The target is a type II toxin-antitoxin system YafQ family toxin from Pseudomonas aeruginosa.

Target sequence: MNREAVLHEQFKRELHNEKQAGRDLTKLKQAMQILSQGGVLPFEYCDGPLVSGQGSHTCVVGIGLHLIYKVDVEMGWVVFARLGSSSIFE

Starting antibody Fv, numbered sequentially along each chain: VH: EVQLQQSGPELVKPGASVKMSCKASGYTSTSRAIHWVKQKPGQGLEWIGFINMGQGYIKYNEKFKGKATLTSDKSSSTAYMELSSLTSKDSAVYYCARREYGRGGFAYWGQGTTLTVSS VL: DVLMTQTPLSLPVSLGDQASISCRSSQSLSSLFHNERLEWYLQKPGQSPKLLIYKVSNRDSGVPDRFSGSGSGTDFTLKISRVEAEDLGVYYCFQGLDTPYTFGGGTKLEIK

Co-folded model of the target and the binder:
Amino acid sequence: MNREAVLHEQFKRELHNEKQAGRDLTKLKQAMQILSQGGVLPFEYCDGPLVSGQGSHTCVVGIGLHLIYKVDVEMGWVVFARLGSSSIFE
Amino acid sequence: EVQLQQSGPELVKPGASVKMSCKASGYTSTSRAIHWVKQKPGQGLEWIGFINMGQGYIKYNEKFKGKATLTSDKSSSTAYMELSSLTSKDSAVYYCARREYGRGGFAYWGQGTTLTVSS
Amino acid sequence: DVLMTQTPLSLPVSLGDQASISCRSSQSLSSLFHNERLEWYLQKPGQSPKLLIYKVSNRDSGVPDRFSGSGSGTDFTLKISRVEAEDLGVYYCFQGLDTPYTFGGGTKLEIK
Repeated sequence: MNREAVLHEQFKRELHNEKQAGRDLTKLKQAMQILSQGGVLPFEYCDGPLVSGQGSHTCVVGIGLHLIYKVDVEMGWVVFARLGSSSIFE
Repeated sequence: EVQLQQSGPELVKPGASVKMSCKASGYTSTSRAIHWVKQKPGQGLEWIGFINMGQGYIKYNEKFKGKATLTSDKSSSTAYMELSSLTSKDSAVYYCARREYGRGGFAYWGQGTTLTVSS
Repeated sequence: DVLMTQTPLSLPVSLGDQASISCRSSQSLSSLFHNERLEWYLQKPGQSPKLLIYKVSNRDSGVPDRFSGSGSGTDFTLKISRVEAEDLGVYYCFQGLDTPYTFGGGTKLEIK
């Protein structure tokens, strides 16, 4: 079941920062592709629900690199909201 | 321009079921979800649920589970709502609505289907 | 469920007056993914509801600039700077963040 990828403005900014820092984003790209195709992330991503958000998830997409996303079933989207160190949970 | 055309008024007896329709027409880049809203005479608006016509996901207001059944026919761009075990409490105008694409509000509404449940 | 409480229930005005309608949610409508999925609708007698405002403060296409929305968290306001005859009807606020989605009870804007 394909989903449309929607990038939050904060995510775009954070992605830019990670690119400028020379971070390996291979796992992130793979995760985003899987989620946009309606798939479930493999176990190694440590994907789980984010307690404070309805339908939101957090997963690990690199060493010390976390992704927050949400599947919005009303709109048929996967929304990529945050990317960064554990500080994005504060 | 997007238009939502709903089926005509219904007069039914208690205990019956009714199935009403909402057909989208016109070229559009709107949300795939069709929402249903109830309004009893002289009263406010109550959200029933939605069906996403692309993925087929359905979400109900728990209050309407068992009363309303949402279905769709993607090929005809038509959503359906069936109301079962009708009582006088189900007499209302029922609207369908869609969001503008993106995160807009319900920019598109059907004209409403009036249901009268009478003995 | 998120309860949406509108005040006043009835708002009698003279044409040209400023009108203000309050909507209060029982839970904050802020989220990491959506800022306040709070909307305002106008329903005229015998018509379907019409979208006025989405995301708290954005006017829908064709809505006059005399309509403005504001607020955050749990407190939201719709203002009409100069009421015209075409503005009369029942106004509803709506939250589309948490299911079940819920409408306020309505505010009837009517001539004194």

Every structure and change in binding here is computed, and none has been confirmed by measurement.

## Candidate 1

We begin with VH R99A, VH R103L and VL F33G. VH Arg99 forms a salt bridge with target Glu74, VH Arg103 has no stable contact, and VL Phe33 lies against target Ser56, Tyr69, Lys70, Val79 and Ala81.

This variant is predicted to bind far worse, and it cannot be placed reliably on the target. Losing both a charge pair and a broadly packed ring is the likely cause.

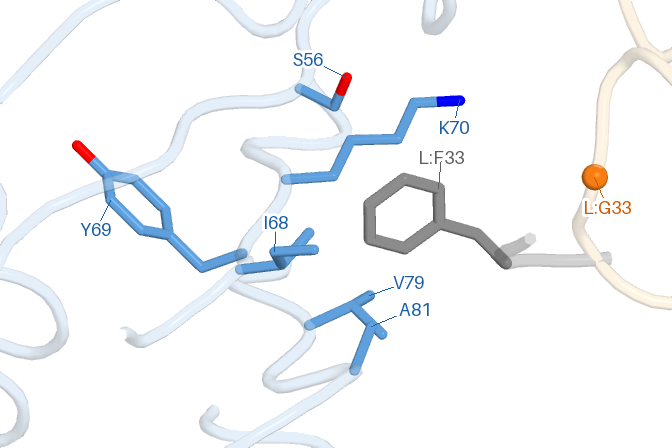
VL F33G, overlaid on the earlier pose near target Tyr69, Lys70 and Val79, with the old side chain gray, the new residue orange and the target blue. In every panel, a dashed line is a polar contact in that particular model; the text goes by what most predictions agree on, which may be fewer bonds.

## Candidate 2

Next come VH F50W, Q55Y and R99H. Phe50 rests on target Val73 and Glu74, Gln55 hydrogen-bonds to the target's Asn2 backbone, and Arg99 supplies that salt bridge.

After these replacements, predicted affinity is far lower, with no dependable pose. Histidine is shorter than arginine and mostly neutral, and the two bulkier aromatics may crowd the site.

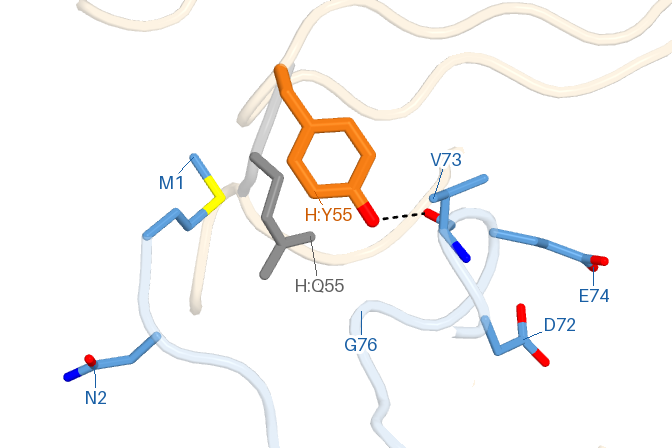
VH Q55Y near target Met1, Asn2 and Val73.

## Candidate 3

Now take VH S31I and VL D98Y. The serine touches target Met75, while the aspartate only grazes target Gln54.

Against the baseline, still our starting design, this variant ranks lower for predicted binding. VL Tyr98 settles against target Gln54, but VH Ile31 loses target Met75. Perhaps the new contact cannot repay the cost of fitting a branched side chain in place of serine.

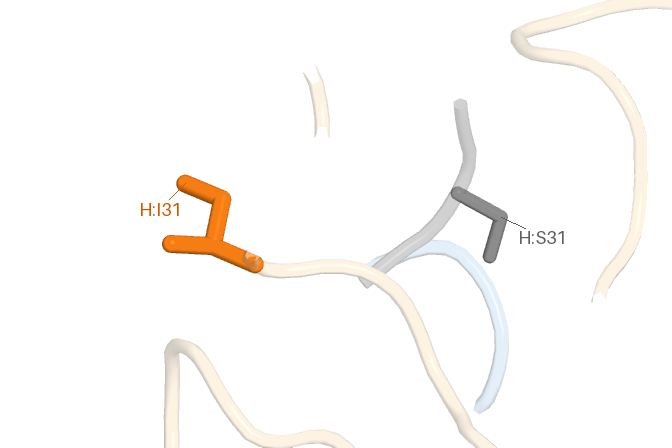
VH S31I, with the old binder overlaid on the new pose and no target residue close enough to draw.

## Candidate 4

Consider VH G102V with VL H34Q. The glycine brushes target Met75 and Trp77, and the histidine has no regular partner.

The modelled interface binds far worse, and its geometry is uncertain. Glycine permits tight turns and close approaches, so valine may distort CDR-H3, although the glutamine could also contribute.

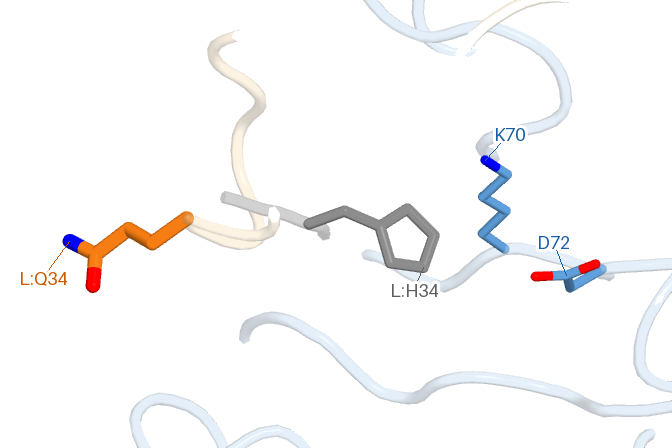
VL H34Q, overlaid on the earlier pose beside target Lys70 and Asp72.

## Candidate 5

VH Y57A and R99L change the tyrosine lying on target Val73 and the arginine paired with target Glu74.

After both replacements, computed affinity is lower, and no clear pose emerges. Leucine cannot complement a negative charge, and alanine covers little surface, so either loss could matter.

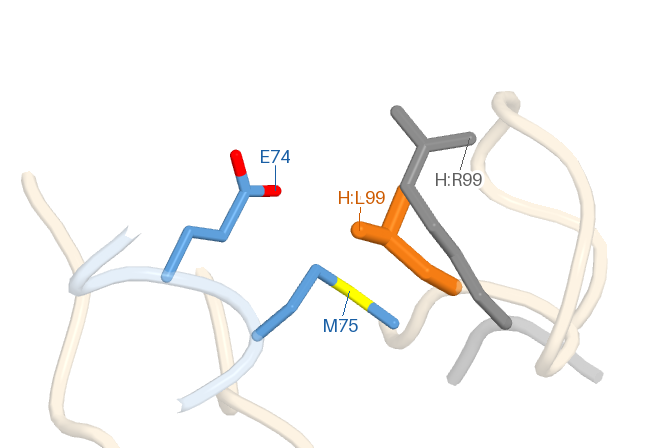
VH R99L beside target Glu74 and Met75.

## Candidate 6

Here we have VH H35K and VH Y101L. Both old residues combine packing with a hydrogen bond, the histidine to target Glu74 and the tyrosine to target Glu4.

Compared with the baseline, predicted binding ranks far lower, without a trustworthy pose. Lysine might seem a natural partner for glutamate, but it may not reproduce histidine's fit, and leucine lacks tyrosine's hydroxyl.

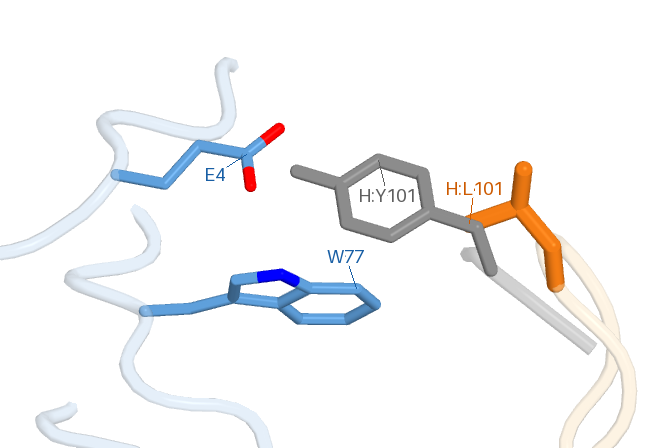
VH Y101L near target Glu4 and Trp77.

## Candidate 7

What about VH R103I and VL T99N? Neither old residue consistently touches the target.

This variant is expected to bind about as well as the baseline, which we keep. VH Ile103 reaches target Trp77, while VL Asn99 finds no partner. An added hydrophobic contact apparently does not guarantee a net gain.

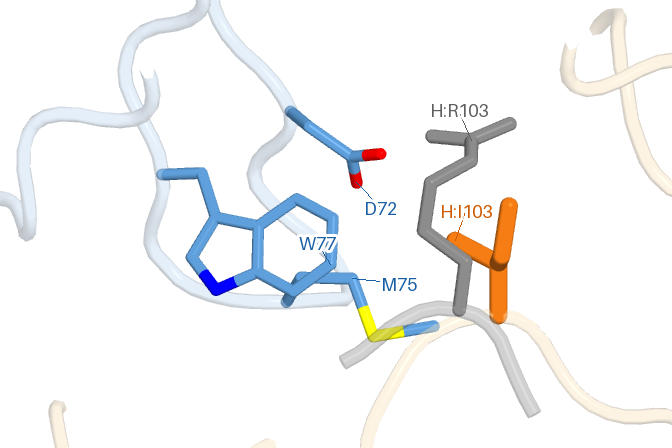
VH R103I near target Asp72, Met75 and Trp77.

## Candidate 8

The same two unengaged positions now receive VH R103H and VL T99S.

With these replacements, predicted affinity is lower. Neither new residue makes a lasting contact, so the contacts leave the drop unexplained.

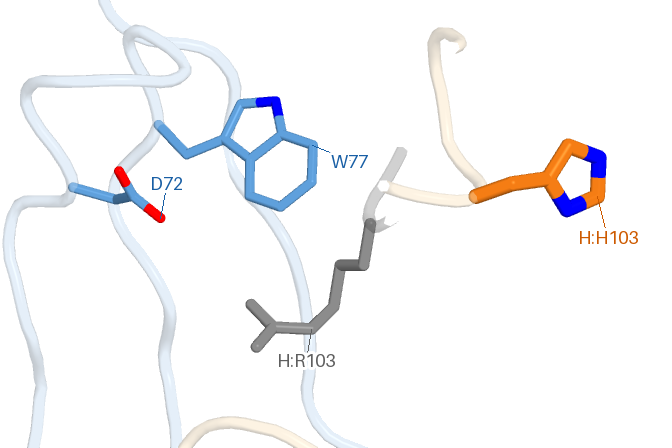
VH R103H near target Asp72 and Trp77.

## Candidate 9

We turn to VH G54R, Q55S and R103D. Of the old residues, only Gln55 holds the target, through its hydrogen bond to the Asn2 backbone.

Benchmarked against the baseline, this variant ranks higher for predicted binding, and all three replacements carry forward. VH Arg54 takes over the backbone bond, Ser55 meets target Met1, and Asp103 lies against target Met75 and Trp77.

The effects spread. VH Arg99 gains target Met75, the VL Leu32 backbone hydrogen-bonds to target His8, and VL His34 bonds to target Lys70. Meanwhile, VH Ser31 loses target Met75, and VH Ala33 and VL Arg37 lose target Glu74. The benefit may come from this wider resettling, so no single replacement gets the credit.

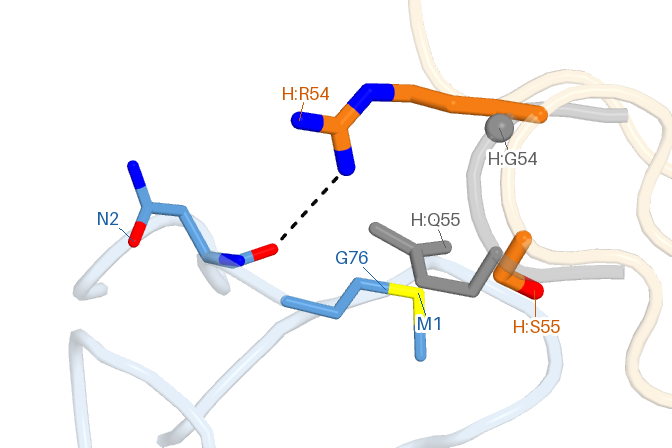
VH Q55S and G54R near target Met1, Asn2 and Gly76.

## Candidate 10

On the new baseline come VH N52Y and G102N. Asn52 hydrogen-bonds to the target's Glu74 backbone, and Gly102 skims target Met75 and Trp77.

For this variant, modelled binding is far worse and the placement unresolved. Tyrosine probably cannot preserve the short backbone bond, and position 102 may have little room for a side chain.

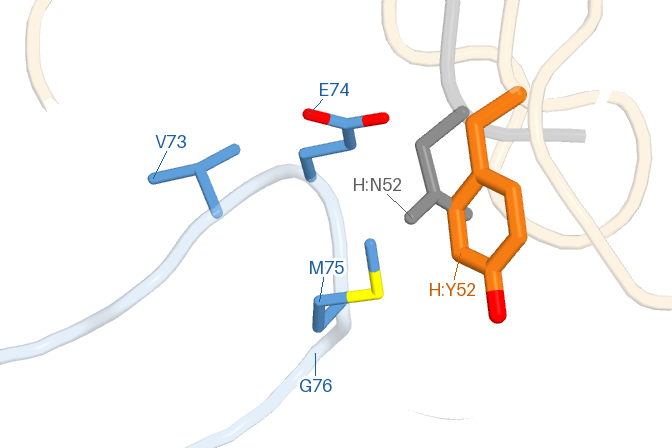
VH N52Y beside target Val73, Glu74, Met75 and Gly76.

## Candidate 11

Now look at VH R99K and VL H34Q. The arginine pairs with target Glu74 and touches Met75, while the histidine hydrogen-bonds to target Lys70.

After these replacements, computed affinity is far lower, with no reliable structure to inspect. Lysine keeps the charge but lacks arginine's flat, multi-donor head, which may be needed here. However, VL H34Q has now appeared in two large drops, so we cannot blame lysine alone.

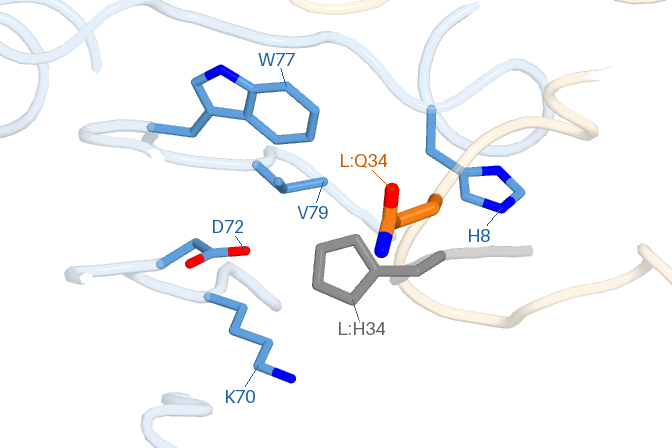
VL H34Q among target Lys70, Asp72, Trp77 and Val79.

## Candidate 12

This candidate combines VH T30P and VL H34Y. The threonine has no steady partner, and the histidine bonds to target Lys70.

It ranks above the baseline for predicted binding, and we keep both replacements. VL Tyr34 spreads across target Lys70, Asp72, Trp77 and Val79 and hydrogen-bonds to Asp72. A large ring with a polar tip plausibly suits this mixed surface. VH Pro30 stays unengaged, though it may help by stiffening its loop.

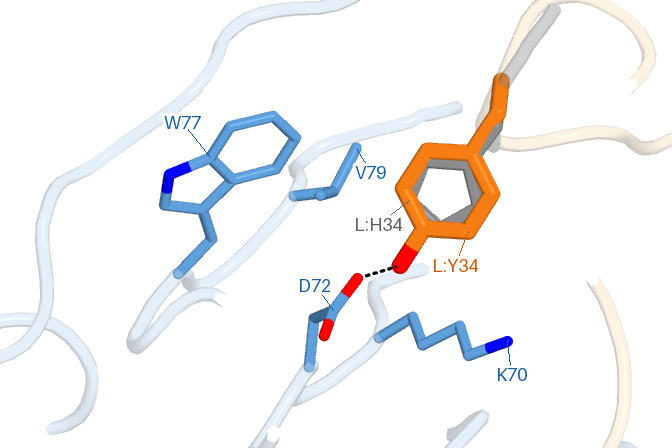
VL H34Y against target Lys70, Asp72, Trp77 and Val79.

## Candidate 13

Next are VH S55A, VH G102I and VL Y34N. The serine now just grazes target Met1, the glycine brushes target Met75 and Trp77, and the tyrosine covers the patch we just saw.

The interface is predicted to bind far worse, and no convincing pose appears. Asparagine probably cannot match the ring's coverage, and once again a large drop accompanies a side chain at VH position 102.

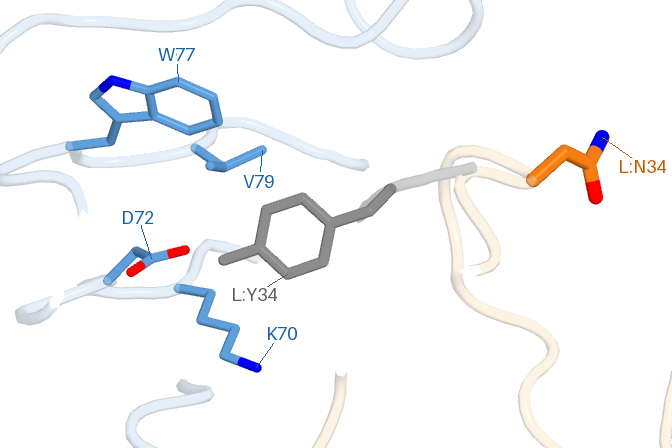
VL Y34N, overlaid on the earlier pose near target Lys70, Asp72, Trp77 and Val79.

## Candidate 14

VL L32I and N35P both fall in CDR-L1. Leu32 lightly touches target His8, Leu50, Ile68 and Ala81, while Asn35 has no persistent contact.

After this pair, predicted affinity is higher, and both join the baseline. The VL Ile32 backbone hydrogen-bonds to target His8, a bond seen earlier with leucine, and VL Pro35 has no partner. Together they may steady the loop that presents VL Phe33 and Tyr34.

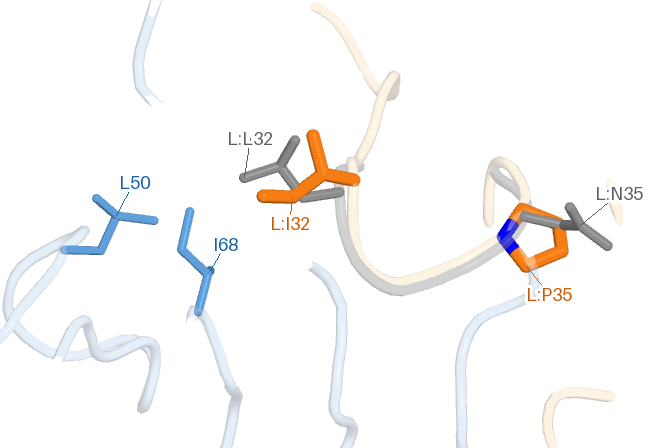
VL L32I and N35P with target Leu50 and Ile68.

## Candidate 15

VH S29L, VH E100G and VL S30L all change loop residues without a stable hold on the target.

Set against the baseline, the variant ranks higher for computed binding, so all three carry forward. None of the new residues engages the target, and a backbone hydrogen bond from VL Thr99 to target Gln54 is lost. The contacts do not explain the gain, though altered loop shape is one possibility.

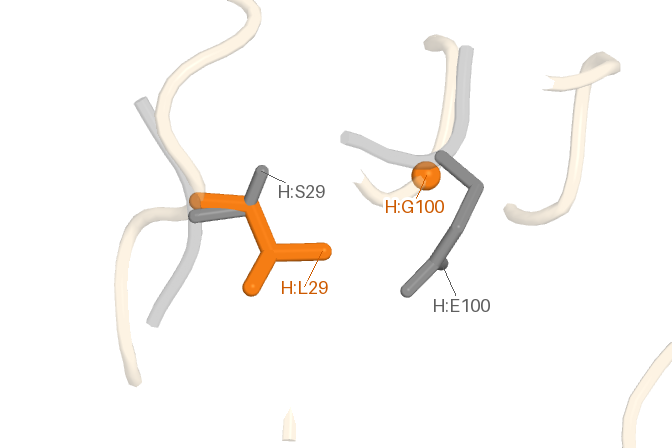
VH S29L and E100G, with no target residue close enough to draw.

## Candidate 16

Now consider VH Y57S and VL F33P. The tyrosine rests on target Val73, and the phenylalanine spans target Ser56, Ile68, Tyr69, Lys70, Val79 and Ala81.

This variant is predicted to bind far worse, so the baseline stands. VH Ser57 scarcely reaches target Val73, although VH Lys59 moves onto it. VL Pro33 touches target His8, Lys70, Val79 and Ala81 but misses the rest of the patch. Hydrogen bonds from VH Asn52 to target Val73 and from VL Ile32 to target His8 disappear, and VL Tyr34 leaves target Trp77. Removing the two rings seems to loosen their neighbours too.

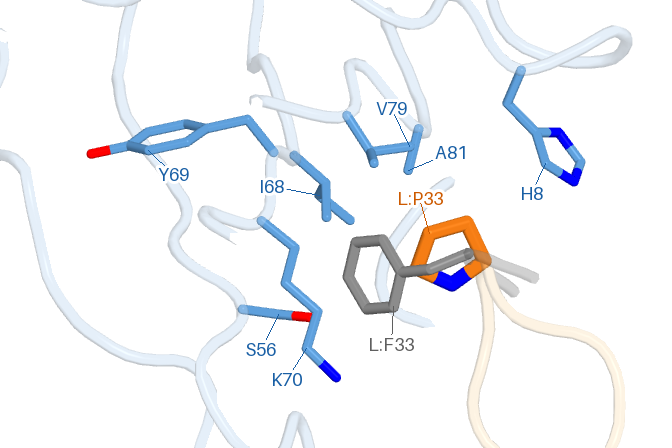
VL F33P near target His8, Ile68, Tyr69, Lys70 and Val79.

## What the target wants

The best design is candidate 15, with far better predicted binding than the start and a confidently modelled interface. It carries VH S29L, T30P, G54R, Q55S, E100G and R103D, plus VL S30L, L32I, H34Y and N35P.

Final sequence: VH: EVQLQQSGPELVKPGASVKMSCKASGYTLPSRAIHWVKQKPGQGLEWIGFINMRSGYIKYNEKFKGKATLTSDKSSSTAYMELSSLTSKDSAVYYCARRGYGDGGFAYWGQGTTLTVSS VL: DVLMTQTPLSLPVSLGDQASISCRSSQSLLSIFYPERLEWYLQKPGQSPKLLIYKVSNRDSGVPDRFSGSGSGTDFTLKISRVEAEDLGVYYCFQGLDTPYTFGGGTKLEIK

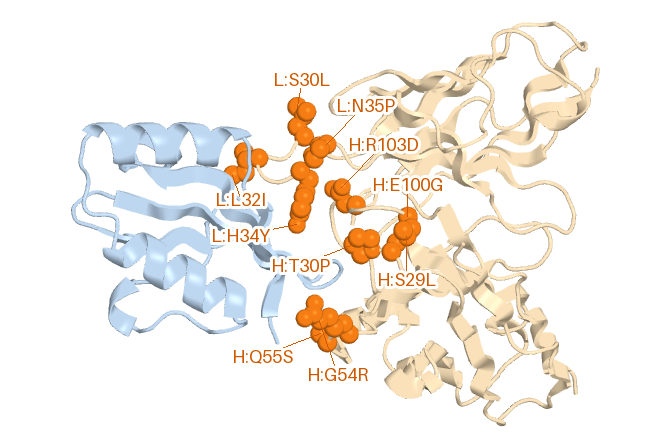
The final complex, with the target pale blue, the binder pale orange and the changed side chains as orange spheres.

So what do the predictions favor? First, they favor surrounding target Glu74 with a salt bridge from VH Arg99 and hydrogen bonds from VH His35 and VL Tyr101. A compact VH Asn52 holds that target loop's backbone, while aromatic VH Phe50 and Tyr57 cover its Val73. Nearby, VH Arg54 ends up on target Met1, and VH Asp103 on target Met75 and Trp77.

Second, they favor two rings on the target's strands: hydrophobic VL Phe33 around target Ile68, Val79 and Ala81, and VL Tyr34, which also bonds to target Asp72. VL Arg37 adds a salt bridge to that same aspartate, and VL Ile32 and Pro35 may support the loop.

Finally, the predictions argue against shrinking the interface aromatics, adding bulk at VH Gly102, or replacing VH Arg99, even with lysine. Since every replacement came with others, each of these cautions remains an inference.